Designing a minibinder against a streptococcal biotin ligase

The target is the biotin--[biotin carboxyl-carrier protein] ligase of Streptococcus, possibly just one domain of it.

Target sequence: MSLHIQPNLPYEKLPSYTLLVAAAVFKAIKNLTMIEVDIKWVNDIYFKNKKIAGILTEAMTSVETGLVTDVIIGLGINFAIDDFPDDLKEKAGSLFMPPAPISRNELISEIWNCFYNTDSDELLYIYKERSIVLGKEVTFQLDGKVKKGLAKEISEFGRLQVELEDKHTIWLNSGEISLTNW

Starting binder, 67 residues: SNEEFEATLFLDGEEYVLDVIELEREGDGVAYLVGIDDSFFFIIPEPDEEALERNYRRAIRLYREMQ

The site combines target strands, including Leu56 to Met60 and Thr69 to Gly76, with helical residues such as Arg104, Ile108, Trp112 and Tyr116. The starting binder pairs its fourth strand with the target's backbone and lays its helix across target Leu56, Glu58, Met60 and Ile72. All structures and outcomes come from comparing computed predictions; nothing was measured. Every mutation is in the binder and is made on the best design so far.

1. Ile43Lys, Arg54Met and Met66Phe come together. Ile43 pairs with target Ile73 and rests on target Trp112, Arg54 forms a salt bridge with target Asp70, and Met66 lies on target Leu56, Gly74 and Leu75. Carrying these mutations, the binder is predicted to bind worse than the starting design. It cannot be placed reliably; a charge in a hydrophobic spot is one possible cause.

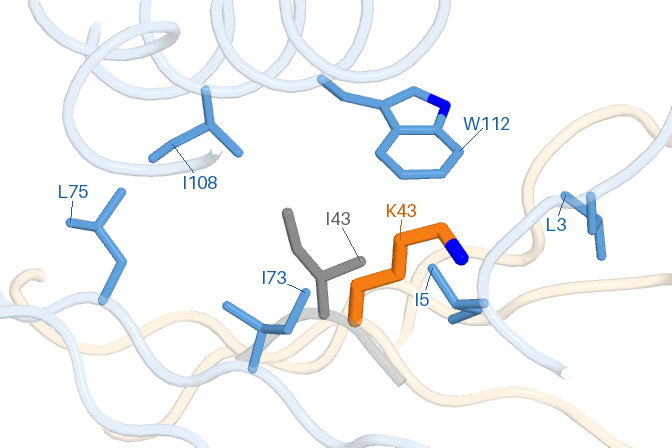
Ile43Lys near target Ile73 and Trp112, with the old side chain gray, the new one orange and target residues blue. In every panel, a dashed line is a polar contact in that particular model; the text follows the consensus of the predictions, so the two can differ.

2. Glu26Val changes a loop residue whose backbone hydrogen-bonds to target Tyr116. In the prediction, the variant seems to bind about as strongly as the starting design, which is retained. Valine lies against the tyrosine instead, perhaps trading one modest contact for another.

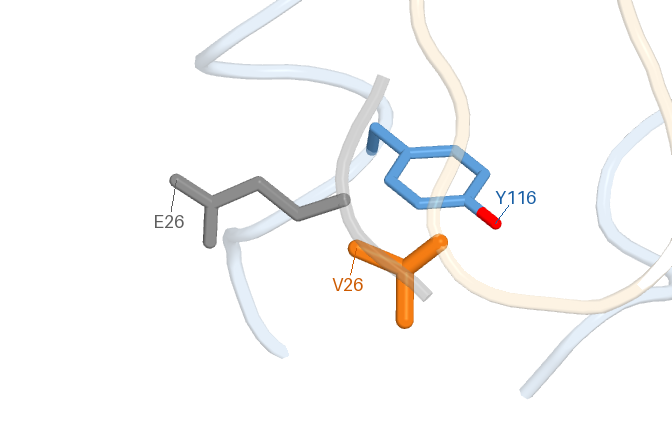
Glu26Val beside target Tyr116.

3. Ala31Leu, Ile43Val and Ile44Gln alter two residues touching target Trp112 and a third that grazes target Ile72. The modelled interface is plausibly less stable, and the mutations are dropped. No dependable arrangement emerges, though disturbed packing around the tryptophan could contribute.

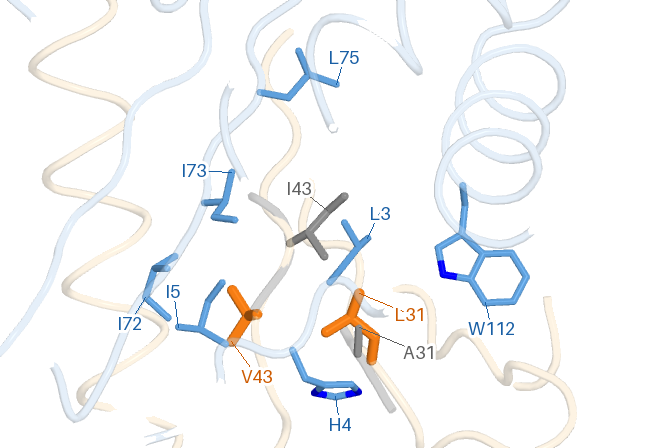
Ile43Val and Ala31Leu near target Ile73 and Trp112.

4. Glu24Tyr, Leu33Ile and Phe40Lys affect, respectively, a backbone hydrogen bond to target Trp112 and contacts with target Ile108 and Gly76. Evaluated together, they hurt predicted binding and are discarded. The binder's position becomes uncertain, and no single mutation can be blamed.

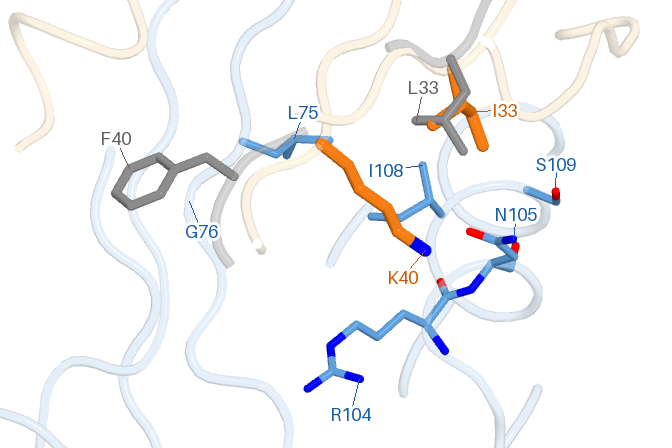
Phe40Lys and Leu33Ile overlaid on the earlier pose, near target Gly76 and Ile108.

5. Ser39Leu, Phe41Leu and Pro47Leu come next. Ser39 and Phe41 pair with target Ile77 and Leu75, Phe41 also covers target Arg104 and Ile108, and Pro47 has no lasting contact. On this prediction, the mutations would make binding weaker, so the starting design stands. The complex is poorly defined, possibly because leucine cannot replace the ring's broad surface.

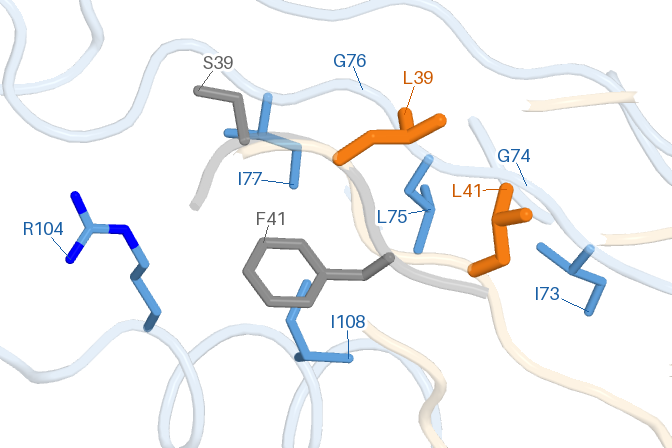
Phe41Leu and Ser39Leu overlaid on the earlier pose, near target Leu75, Ile77 and Ile108.

6. Gly27Leu and Asp28Phe change loop residues with little or no target contact, while Met66Ser shortens the side chain lying on target Leu56, Gly74 and Leu75. The set is expected to weaken binding and is not kept. No trustworthy complex results; the loop may lose needed flexibility, or serine may leave hydrophobic surface uncovered.

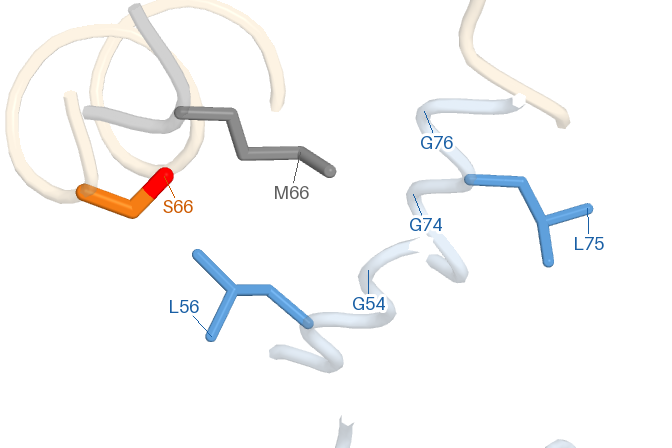
Met66Ser overlaid on the earlier pose, near target Leu56, Gly74 and Leu75.

7. Arg58Glu reverses the charge of a helix residue that touches target Met60 and Ile72 and forms a salt bridge with target Glu58. Carrying it, the binder is predicted to bind better, and this becomes the best design so far. The glutamate still contacts both hydrophobic residues but now sits near a like charge. These contacts do not explain the gain, although a shorter side chain may fit more easily.

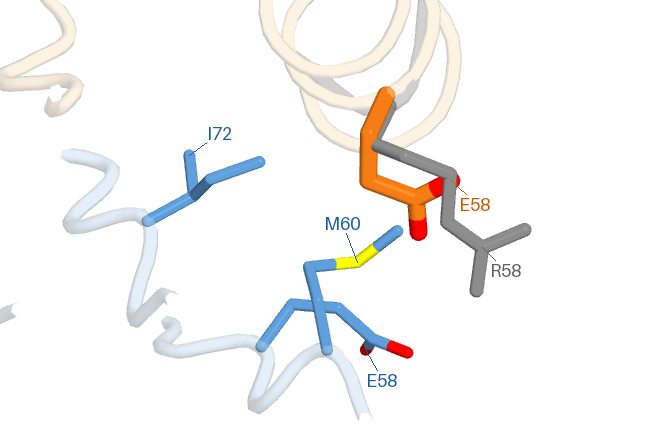
Arg58Glu among target Glu58, Met60 and Ile72.

8. Glu58Trp puts a large ring at the same position, over target Met60 and Ile72. The modelled variant seems to bind far less strongly than design 7, so glutamate stays. The binder finds no clear placement, which suggests limited room between its helix and the target's sheet.

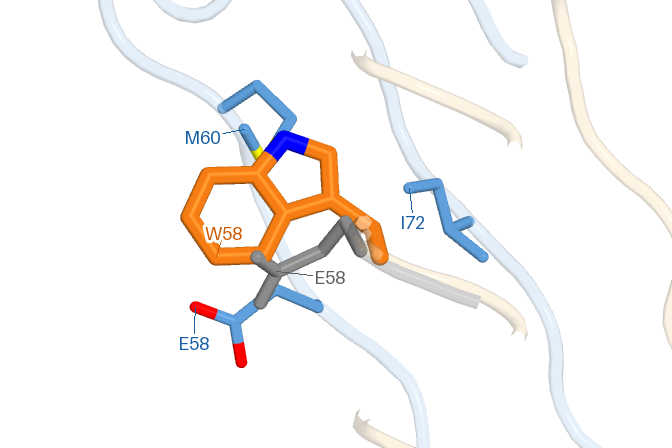
Glu58Trp overlaid on the earlier pose, near target Glu58, Met60 and Ile72.

9. Pro47Asp changes a loop residue with no persistent target contact. The computed interface is plausibly more stable, and the mutation is carried forward. Aspartate makes no lasting contact either, so the effect may be indirect, perhaps through a loop freed from proline's constraint.

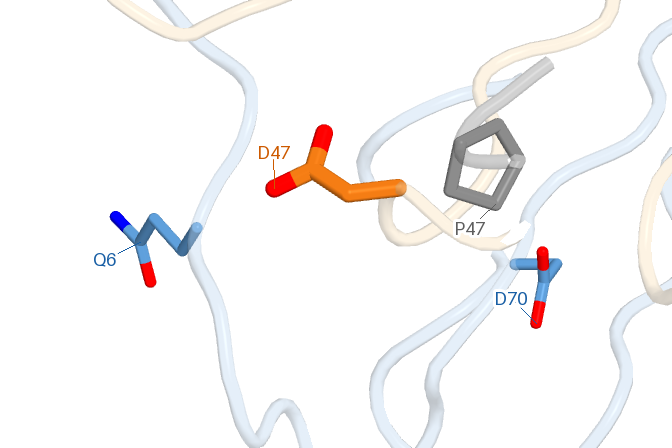
Pro47Asp with target Gln6 and Asp70.

10. Glu26Thr, Phe42Met and Glu46Tyr are made on a design whose fourth strand now sits one residue out of its starting register. Phe42 pairs with target Ile73 and nestles against target Leu75, Ile111 and Trp112. The backbone of Glu46 bonds to target Thr69 and Asp70, and that of Glu26 to target Tyr116. Evaluated together, the mutations hurt predicted binding greatly and are dropped. No reliable structure emerges; losing the ring from that hydrophobic cluster is a plausible cause.

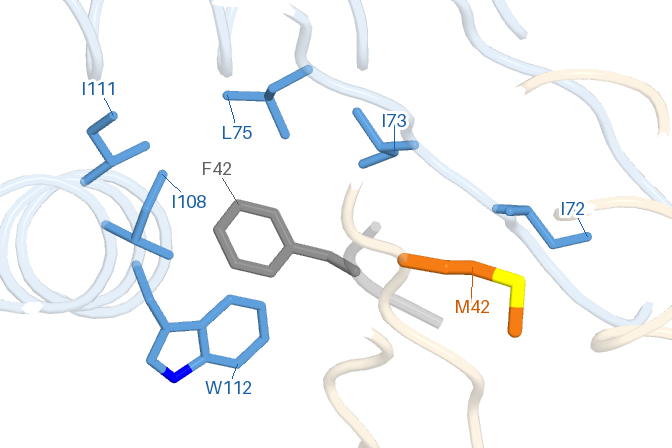
Phe42Met overlaid on the earlier pose, near target Leu75, Ile111 and Trp112.

11. Ala31Pro, Asp47Pro and Leu62Arg replace an alanine touching target Trp112, restore the loop proline, and change a leucine lying on target Leu56, Glu58 and Ile72. On this prediction, they would make binding much weaker, and design 9 stands. The binder's placement is unresolved. Proline could disrupt the third strand, and arginine may suit the largely hydrophobic patch poorly.

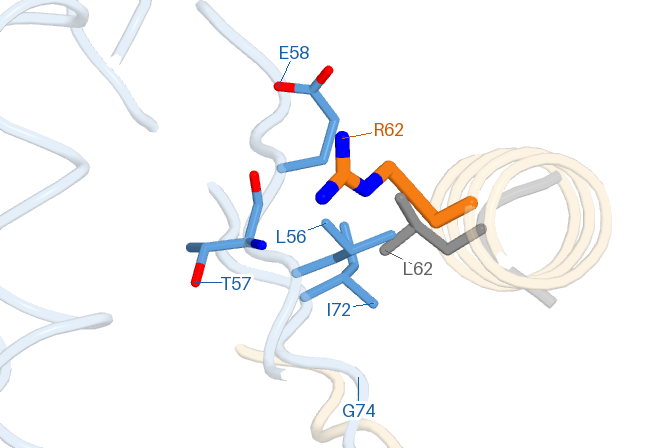
Leu62Arg overlaid on the earlier pose, near target Leu56, Glu58 and Ile72.

12. Phe41Val shrinks a side chain that now covers target Ile72 and Gly74. It is expected to weaken binding and is not kept. The binder slips back toward its starting register: Val41 pairs with target Leu75 and touches target Ile108, roles that binder Phe40 loses, while binder Phe42 gives up its pairing with target Ile73. The ring at position 41 thus seems to help hold the newer alignment.

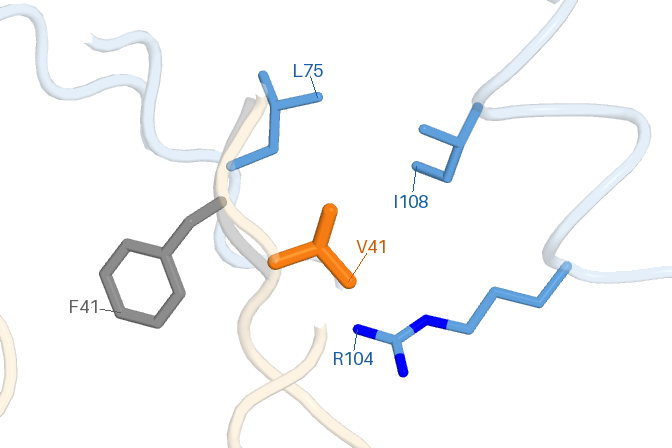
Phe41Val near target Leu75, Arg104 and Ile108, with the old binder overlaid on the new pose.

13. Asp38Gly removes a loop side chain resting against target Arg104. Carrying it, the binder is predicted to bind far worse, so aspartate stays. Glycine makes a backbone hydrogen bond to the arginine, but the side-chain contact disappears, as does the packing between binder Glu58 and target Glu58. The loss may reflect both a looser loop and the removal of a negative charge beside a positive one.

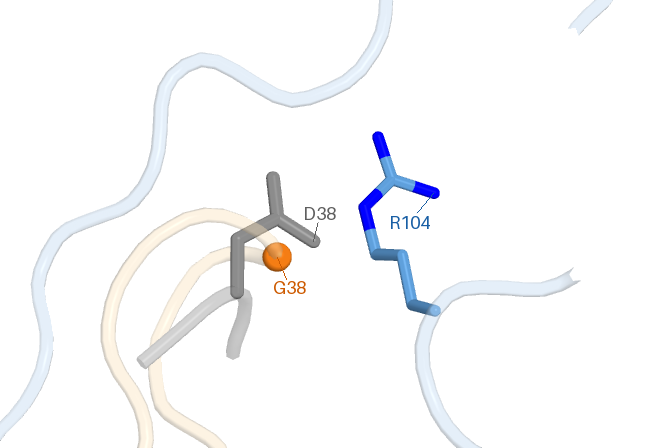
Asp38Gly beside target Arg104.

14. Phe41Trp enlarges the ring over target Ile72 and Gly74. The modelled variant seems to bind far less strongly than design 9 and is discarded. Its position on the target is uncertain. Together with the valine result, this suggests a space that phenylalanine fills and tryptophan overfills.

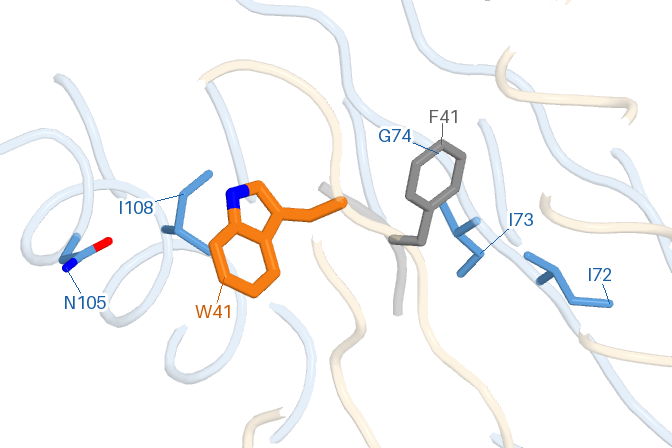
Phe41Trp overlaid on the earlier pose, near target Ile72 and Gly74.

15. Glu24Ser, Ile43Val and Arg54Glu alter residues that brush target Trp112, lie on target Ile72 and graze target Met60, respectively. The computed interface is plausibly much less stable, and none is retained. No credible complex forms, and these modest contacts hardly explain why, although Glu54 might be repelled by target Asp70.

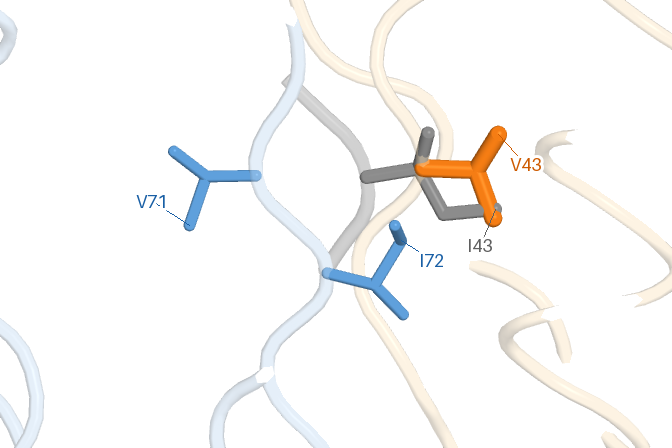
Ile43Val overlaid on the earlier pose, near target Val71 and Ile72.

16. Ser39Asp, Asn55Thr and Leu62Met come together. Ser39 grazes target Leu75, Asn55 hydrogen-bonds to target Asp70 and touches target Ile72, and Leu62 lies on target Leu56, Glu58 and Ile72. Evaluated as a set, they help predicted binding, and all are carried forward. Asp39 remains peripheral, Thr55 keeps the packing without the hydrogen bond, and Met62 additionally reaches target Thr57. Elsewhere, binder Glu65 approaches the like charge of target Glu58, and binder Met66 leaves target Gly74. The helix may seat better, but the credit cannot be divided.

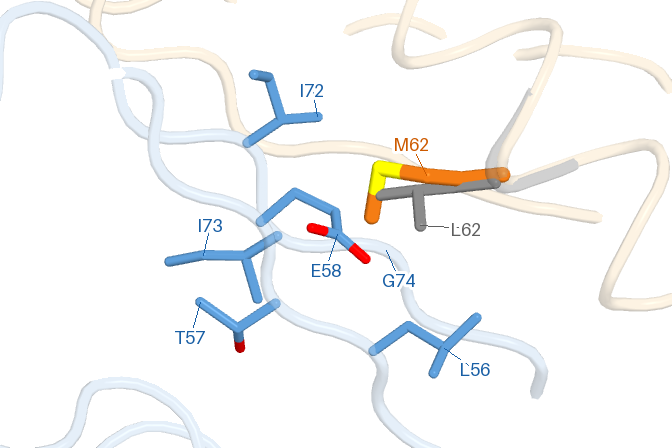
Leu62Met among target Leu56, Thr57, Glu58 and Ile72.

17. Pro45Phe, Glu58Arg and Met62Arg change a proline skimming target Thr69 and Asp70 and two helix residues that both touch target Glu58 and Ile72. They are expected to weaken binding sharply and are dropped. The binder has no well-defined position. Two long, charged side chains may crowd this face, despite the target glutamate nearby.

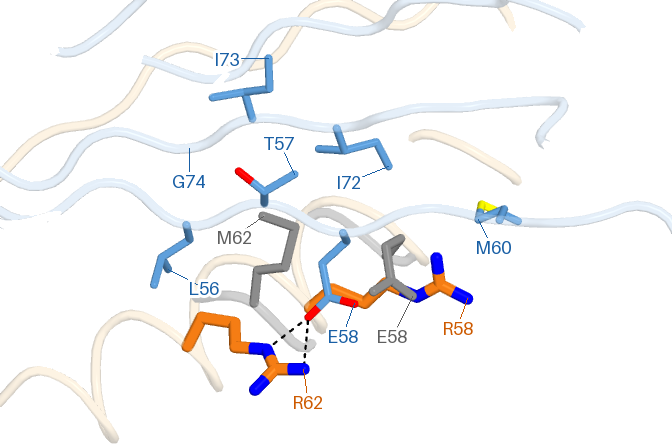
Met62Arg and Glu58Arg overlaid on the earlier pose, near target Leu56, Glu58, Met60 and Ile72.

The best design overall is design 16, carrying Ser39Asp, Pro47Asp, Asn55Thr, Arg58Glu and Leu62Met. Its interface is modelled with confidence, and it is predicted to bind far better than the starting design.

Final sequence: SNEEFEATLFLDGEEYVLDVIELEREGDGVAYLVGIDDDFFFIIPEDDEEALERTYREAIRMYREMQ

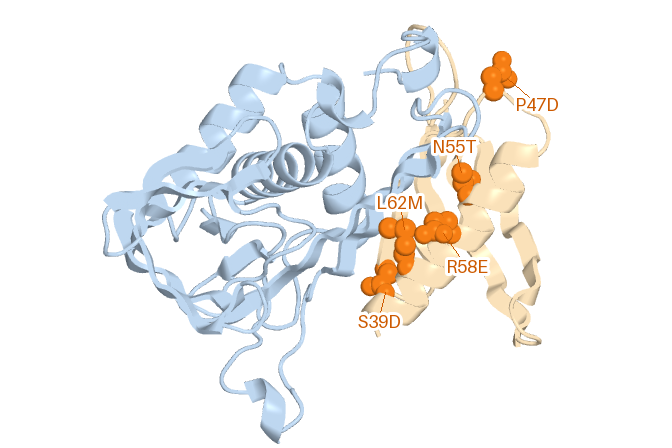
The final complex, with the target pale blue, the binder pale orange and the side chains that differ from the start as orange spheres.

The predictions favor a binder that extends the target's sheet, with binder Phe40, Phe42, Ile44 and Glu46 pairing with target Leu75, Ile73, Val71 and Thr69. Hydrophobic side chains flank this strand. On one face, binder Phe40, Phe42, Leu23, Ala31 and Leu33 together cover target Ile108, Ile111 and Trp112. On the other, binder Phe41 and Ile43 meet target Ile72, while the binder's Thr55, Met62 and Met66 extend the packing from there to target Leu56.

Single mutations give the firmest guidance on the binder: phenylalanine over valine or tryptophan at 41, aspartate over glycine at 38, aspartate over proline at 47, and glutamate over arginine or tryptophan at 58, even at the cost of a salt bridge. Position 26 accepts glutamate or valine. On the weaker evidence of combined mutations, the predictions also favor keeping the ring at 42, retaining Arg54 opposite target Asp70, and avoiding arginine at 62 or proline at 31.